Q: What is the target, and where does the binder sit on it?

Target sequence: MYPSVVELRESIYYYAWVQRKLTEVVSISAGGDVDKTKLTEEGEYPVLANALTNSGIVGYYDSYKVEAPAVTVTGRGDVGHAVARHVNFTPVVRLLSLKSDVLDADFLANMLNQTNILVESTGVPQLTAPQLGSYKISYPNFNEQTKIGQLLNAFDNLIAANQKHRIIML

Starting nanobody: QVQLVESGGGLVRPGGSLRLSCAASGSTDGIDIMGWYRQAPGKQRELVARIFSFGFTDYADSVKGRFTISRDNAKNAVYLQMNSLKPEDTAVYYCNAVTNDEDADQYWGQGTQVTVSS

Folding the sequences together gives this model.
């Protein structure tokens, strides 16, 4: 007996990419003020701001506010730069933090960097949590996300694979 | 509500130095980030350097080691010391300020021309 059209469609959805508003699949928060009395030049937990150098690390605390994995996105200055975080951290200067049970952090960061939400460093509007949450993201199952994220990180590290960073969109 | 006034631009030979100044006035409470961007003809505006209210500095790779940004919080002023200038540094330099409120308002100066030419 052949499966019904509905059963075939459901099977296809399990292997196909789905599209959702970002706010449906992540939680987004903004970092607070920096506490200079706790800030050190070295330490266990990075303090992250809207800086592009040193992966956004502006210092360290001996505690953290956000558990990894997560993605940080710049919302001020050079807006829309996404970085996957695999160490617990404290976001400051209203740095946006994204947490998800559905999306792999490396996949999510790479997808965000490939969208038009990335604004060049030419002087730009802010990016707020509601604005970021309104964007749509397409993704496969979690295992495929993990493989894609690792592959794209490897291409970024090789520098020579710039044009291949769009493999997941094809 | 914030006005930014730049000064210190000009013409200089390669290898020379310039110091840019920017003073903020108006509602300057809550300014968190101050810095400099530049734009050459036909190119996009790019970050040069910025400094946070807590003292952290962030430089473009192309200027690191040659330019030094500093900030006087009491005067609400930011400075850019530009040493070892190259023809590639020729651009209009814009002062920028960003507040730490939820609206994250940005303010721009009118720009000052820097020309590095033999």
């Amino acid at each position: 007996m052949y499966p019904s059209v509905v059963e075939l469609r459901e099977s296809i959805y399990y292997y196909a990419w789905v599209q959702r508003k970002l706010t449906e699949v992540v939680s987004i928060s903004a970092g607070g003020d920096v506490d200079k009395t706790k800030l050190t030049e070295e330490g266990e937990y990075p303090v992250l701001a809207n800086a592009l150098t040193n992966s956004g690390i502006v210092g360290y605390y001996d505690s953290y506010k956000v558990e990894a994995p997560a993605v940080t996105v710049t919302g001020r200055g050079d807006v829309g730069h996404a970085v996957a975080r695999h160490v617990n951290f404290t976001p400051v200067v209203r740095l946006l933090s994204l947490k998800s049970d559905v999306l792999d952090a490396d996949f999510l960061a790479n997808m965000l960097n490939q969208t038009n939400i990335l604004v060049e460093s030419t002087g730009v509007p802010q990016l707020t949590a509601p604005q970021l949450g309104s964007y749509k993201i397409s993704y496969p199952n979690f295992n495929e996300q993990t493989k894609i994220g690792q592959l794209l990180n490897a291409f970024d590290n090789l520098i020579a694979a710039n044009q291949k960073h769009r493999i997941i969109m094809l | 509500q914030v006005q930014l006034v730049e000064s210190g631009g000009g013409l200089v030979r390669p290898g020379g130095s310039l110091r840019l100044s920017c003073a903020a006035s108006g509602s300057t409470d809550g300014i968190d980030i101050m810095g400099w961007y530049r734009q050459a003809p036909g190119k996009q505006r790019e970050l040069v350097a910025r400094i946070f209210s807590f003292g952290f500095t962030d430089y473009a790779d192309s200027v690191k080691g040659r330019f030094t940004i500093s900030r006087d919080n009491a005067k609400n002023a930011v400075y850019l010391q530009m040493n070892s200038l190259k023809p590639e540094d020729t651009a209009v330099y814009y002062c920028n300020a960003v507040t730490n409120d939820e609206d994250a308002d940005q303010y721009w100066g009118q720009g000052t021309q820097v020309t590095v030419s033999s």

A: The target is a bacterial restriction endonuclease S subunit. The site is mostly loops, with a nonpolar patch at target V34, L39 and V58, a stretch from N50 to T53, the charged R76, D78 and R94, and a loop carrying V124 and Q126. The nanobody's CDR2 covers the patch and the stretch, while CDR3 reaches target R76, R94, V124 and Q126.

Numbering is sequential along each chain, not an antibody scheme, and residues belong to the binder unless marked as the target's. Every structure and every effect on binding here is a computed judgment, not a measurement.

Q: What comes of D58->E in CDR2 with A104->G in CDR3?

A: The pair is predicted to stabilize the complex and becomes the current lead. The longer E58 keeps the aspartate's contacts, including hydrogen bonds to target L52 and T53. G104 gives up alanine's packing against target R76 and Q126 and its backbone bond to the latter. These contacts don't explain the gain.

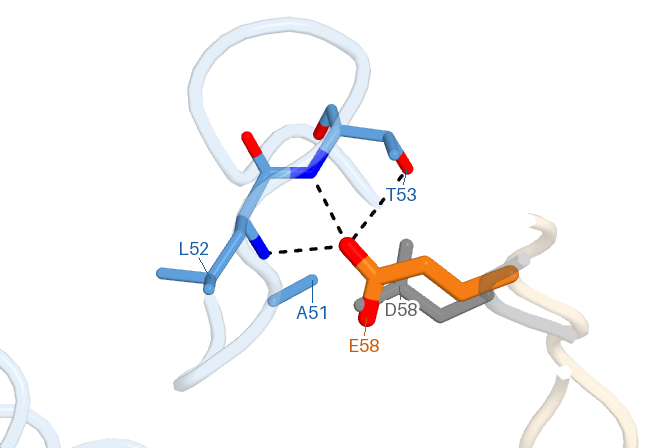
D58->E beside target A51, L52 and T53, with the old side chain gray, the new one orange and target residues blue. These views use one predicted model apiece and draw its polar contacts as dashes; the text counts only contacts that most of the models share.

Q: And F56->Q, in CDR2?

A: The calculation favors it, so it is kept. Phenylalanine lay against target A51 and V58, whereas glutamine meets target A51 and T53. A polar amide may suit that threonine's surroundings better. Neighbors adjust too: framework Y37 reaches target V124, and R50 loses its salt bridge to target D78.

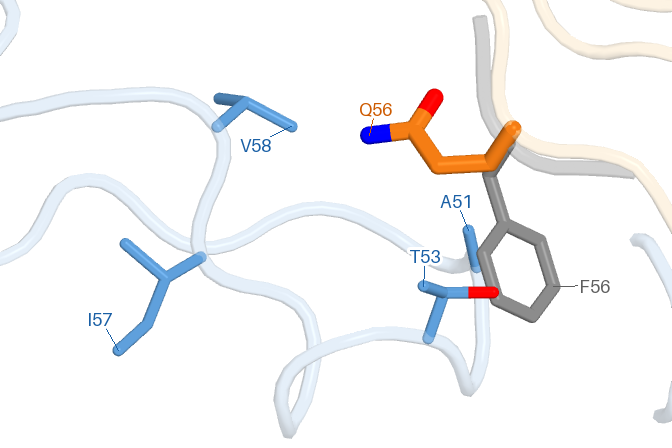
F56->Q near target A51, T53, I57 and V58, with the old binder laid onto the new pose.

Q: How about D32->E in CDR1 with V98->E in CDR3?

A: This round is predicted to stabilize the complex, and both swaps carry forward. Position 32 rests on target V93 either way. V98 only grazed target Q126, but E98 hydrogen-bonds to it and leans on target V124. That added polar reach is a plausible cause, though neither swap is tested alone.

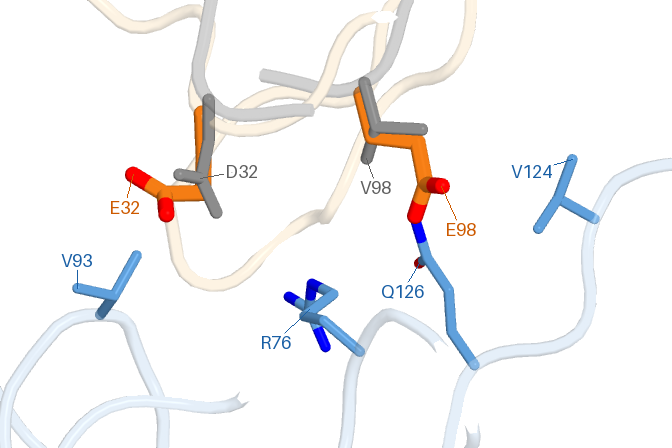
V98->E and D32->E with target R76, V93, V124 and Q126.

Q: What do R50->S and Q56->V do in CDR2?

A: They are disfavored by the calculation, and the current lead stands. Arginine lay against target G77, while the short serine only brushes target R76. Position 56 trades target A51 for V58. The binder also shifts, and E98 loses its hold on target V124 and Q126, so the cost may extend beyond CDR2.

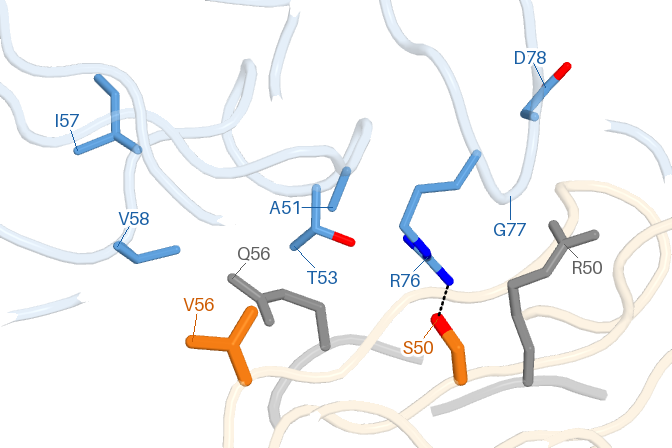
Q56->V and R50->S among target A51, T53, I57, V58, R76, G77 and D78.

Q: What about I33->S in CDR1 with E98->K?

A: The pair is predicted to destabilize the complex severely and is dropped. In the current lead, I33 touches target R76 and E98 bonds to target Q126. The variant has no reliable placement, so its contacts are unknown. Lost nonpolar bulk or a new positive charge near that arginine could be responsible.

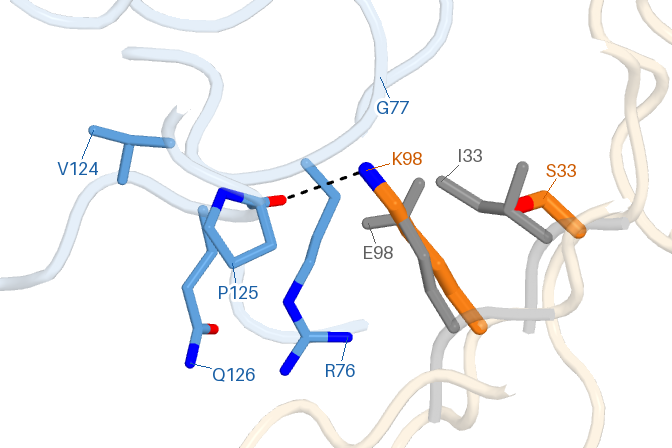
E98->K and I33->S with target R76, G77, V124, P125 and Q126.

Q: And F52->V alone, in CDR2?

A: The calculation strongly disfavors it, so F52 stays. Its ring covers target N50, A51 and G77, and with valine the binder's position becomes uncertain. A small branched side chain probably cannot span that surface.

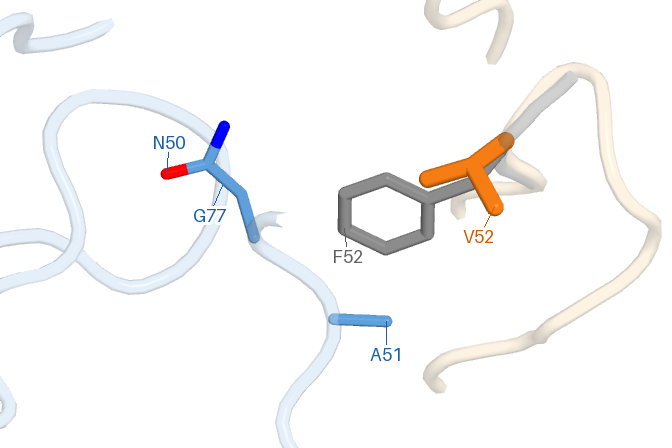
F52->V by target N50, A51 and G77, with the variant laid onto the earlier design's pose.

Q: How does the nearby F54->V fare?

A: It is predicted to destabilize the complex greatly and is discarded. F54 nestles among target V34, K36, L39 and V58, while the valine variant finds no convincing fit. Both residues are hydrophobic, so size and shape seem to matter on this patch.

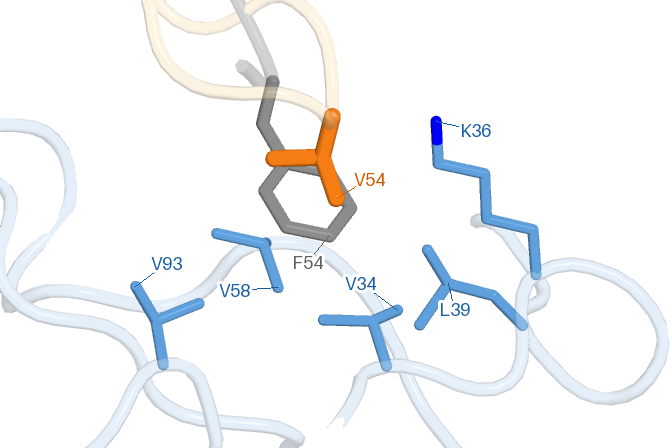
F54->V with target V34, K36, L39, V58 and V93.

Q: What happens with I33->T and F54->L?

A: This round is heavily disfavored by the calculation, and neither swap is kept. Threonine puts a smaller, more polar group where I33 met target R76, and leucine replaces the ring on the nonpolar patch. No dependable arrangement emerges, and either swap could be at fault.

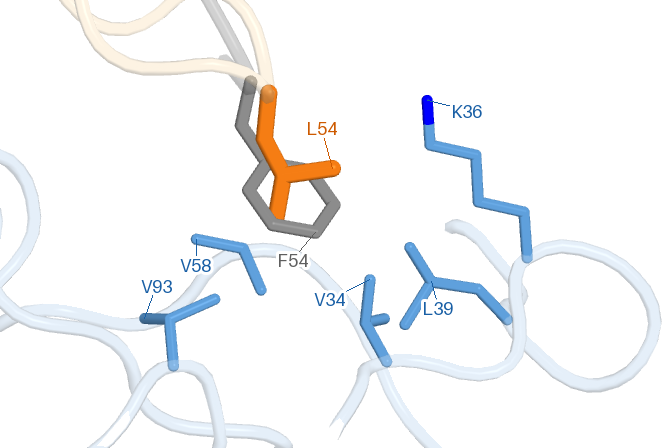
F54->L with target V34, K36, L39, V58 and V93.

Q: And E32->Y with E58->H?

A: A large destabilization is predicted, so both glutamates remain. E32 rests on target V93, and E58 bonds to the backbone of target L52. The variant cannot be placed with confidence. Tyrosine might crowd its spot, or histidine might miss the backbone that a flexible carboxylate reaches.

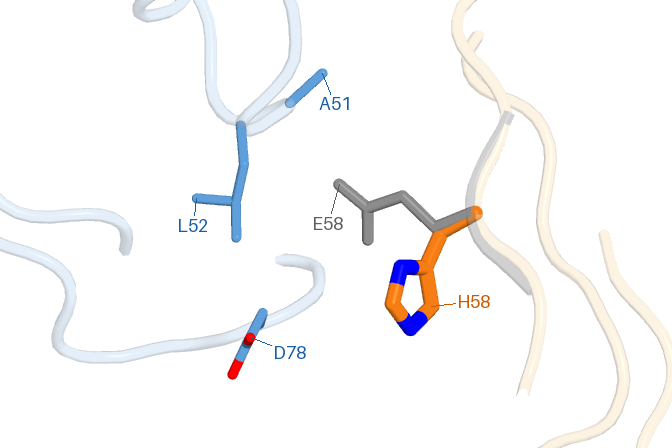
E58->H near target A51, L52 and D78, with the variant laid onto the earlier design's pose.

Q: What of T57->A in CDR2 with D105->T in CDR3?

A: The calculation favors them, and both join the current lead. Position 57 only skims target T53 before and after, and position 105 has no lasting contact in either form. Elsewhere, E102 comes away from target R94. The contacts leave this gain unexplained.

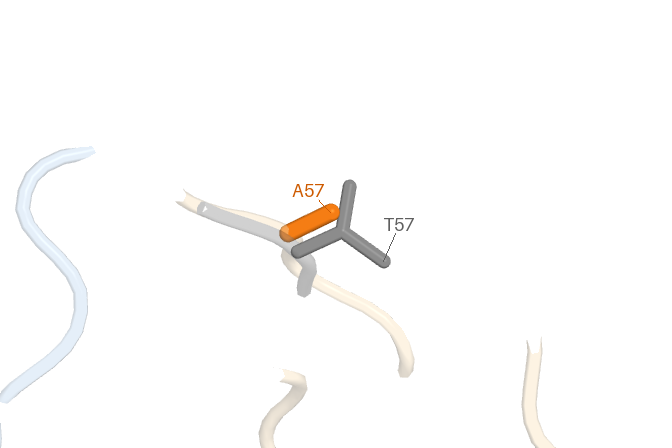
T57->A, with no target residue close enough to be drawn.

Q: How do F52->I and, in CDR3, E102->H turn out?

A: They are predicted to destabilize the complex sharply and are set aside. F52 lay over target N50 and A51, whereas E102 hardly met target R76 and R94. The new contacts are unresolved. Losing the ring would fit the F52->V result, although histidine may contribute.

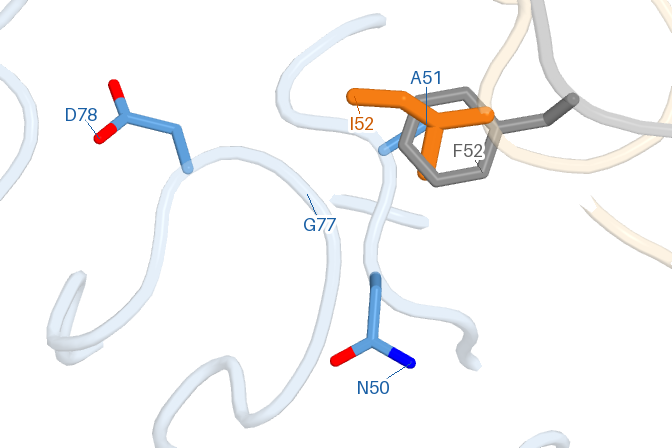
F52->I by target N50, A51, G77 and D78, with the variant laid onto the earlier design's pose.

Q: What about F52->G with Q56->F?

A: The calculation strongly disfavors the pair, leaving the current lead unchanged. Glycine offers no side chain to target N50 and A51, and phenylalanine undoes the favored glutamine beside target A51 and T53. No trustworthy placement results. A ring at 56 apparently cannot stand in for one at 52.

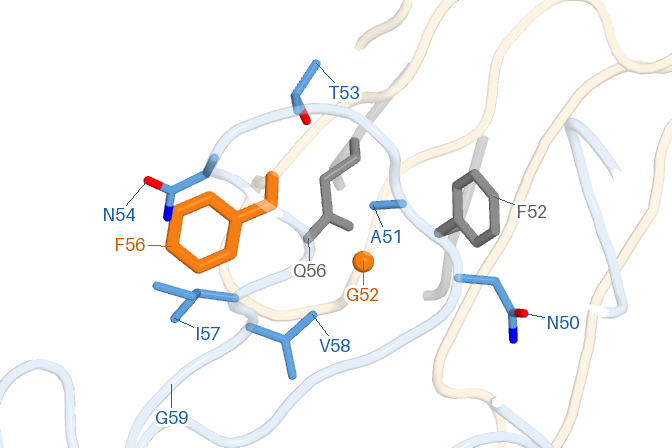
Q56->F and F52->G with target N50, A51, T53, N54, I57, V58 and G59.

Q: And E32->S with N100->D in CDR3?

A: They are predicted to destabilize the complex greatly, so neither carries forward. E32 and N100 both touched target V93, and N100 hydrogen-bonded to target D33 and, through its backbone, to target R94. The variant's position is uncertain. Aspartate cannot donate asparagine's side-chain hydrogen bond and may repel target D33, but serine's shorter reach could also matter.

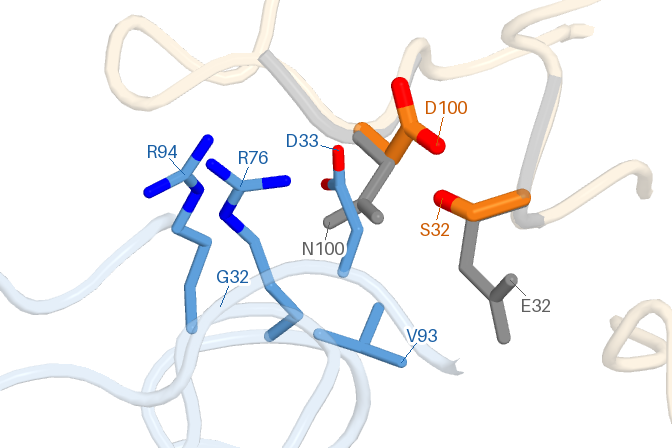
N100->D and E32->S near target G32, D33, R76, V93 and R94, with the variant laid onto the earlier design's pose.

Q: What does F54->L do alongside A57->L?

A: The round is strongly disfavored by the calculation and is dropped. L54 still reaches target V34 and V58 but loses the ring's contacts with target K36 and L39. Position 57 stays at the fringe of target T53. Poorer coverage of the patch is the likelier cause, in line with F54->V, though leucine at 54 is not tested alone.

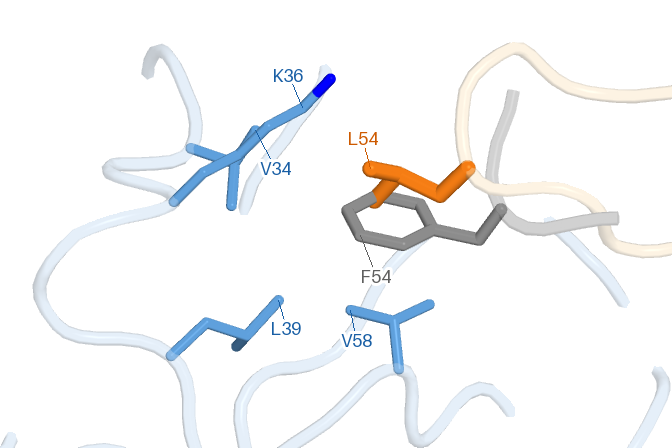
F54->L with target V34, K36, L39 and V58.

Q: How about N96->F and D103->E, both in CDR3?

A: These are predicted to stabilize the complex and enter the current lead. Asparagine scarcely reached target V124, while phenylalanine settles against it, a natural nonpolar pairing. Position 103 remains marginal near target Q126, now also grazing target R76. E102 gains a backbone hydrogen bond to that arginine, so the ring may be only part of the explanation.

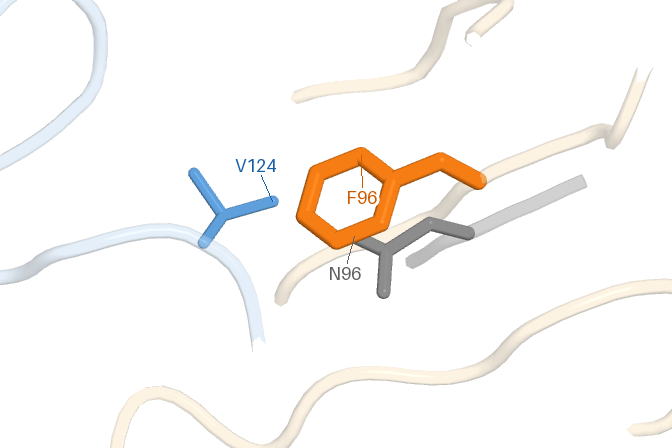
N96->F beside target V124.

Q: And F96->Y?

A: Predicted stability is essentially unchanged, and F96 stays. Either ring sits against target V124, suggesting the hydroxyl adds little. E98 gains a salt bridge to target R76 without a clear net benefit.

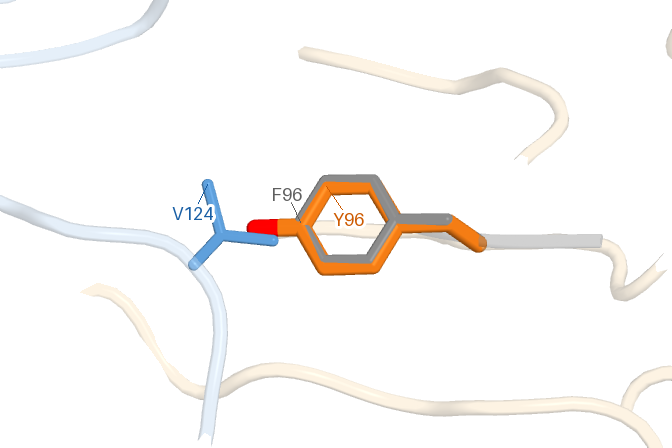
F96->Y beside target V124.

Q: What comes of E32->L with F96->R?

A: The calculation disfavors them by a wide margin, and neither is adopted. E32 lay on target V93 and F96 on target V124, but the variant has no credible placement. Charged arginine may suit valine poorly, or the glutamate may matter beyond its packing.

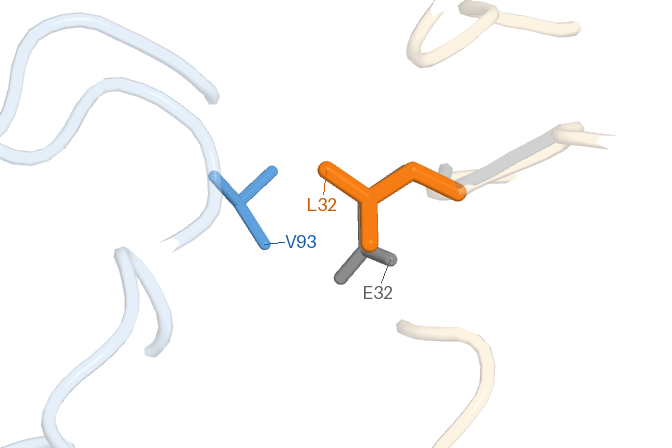
E32->L by target V93, with the variant laid onto the earlier design's pose.

Q: Which design comes out best overall?

A: It is the one carrying D32->E, F56->Q, T57->A, D58->E, N96->F, V98->E, D103->E, A104->G and D105->T. The calculation favors it far above the start and models its interface with confidence.

Its sequence is: QVQLVESGGGLVRPGGSLRLSCAASGSTDGIEIMGWYRQAPGKQRELVARIFSFGQAEYADSVKGRFTISRDNAKNAVYLQMNSLKPEDTAVYYCFAETNDEEGTQYWGQGTQVTVSS

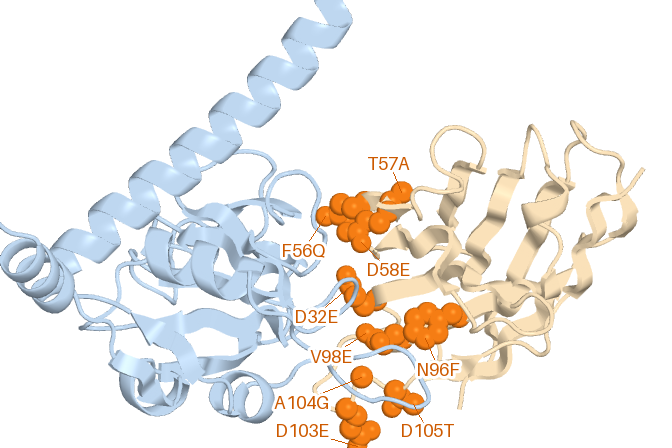
The whole final complex, with the target pale blue, the binder pale orange and side chains that differ from the start as orange spheres.

Q: So what does this target want from a binder?

A: The predictions favor phenylalanine at 52, over target N50 and A51, and at 54, on target V34, L39 and V58. Beside these they favor glutamine over phenylalanine at 56, with R50 against target G77 and E58 bonding to the backbone of target L52.

In CDR3, the favored design sets an aromatic ring at 96 against target V124, which framework Y37 and W108 also touch. E98 bonds to target Q126, and the loop's backbone bonds to target R76. The gains at 96 and 98 come from paired swaps, so their individual credit is less certain.

Above all, the predictions argue against smaller, nonaromatic residues at 52 or 54. More tentatively, they discourage positive charges at 96 or 98, an acid at 100, small polar residues at 33, and giving up the acid at 32.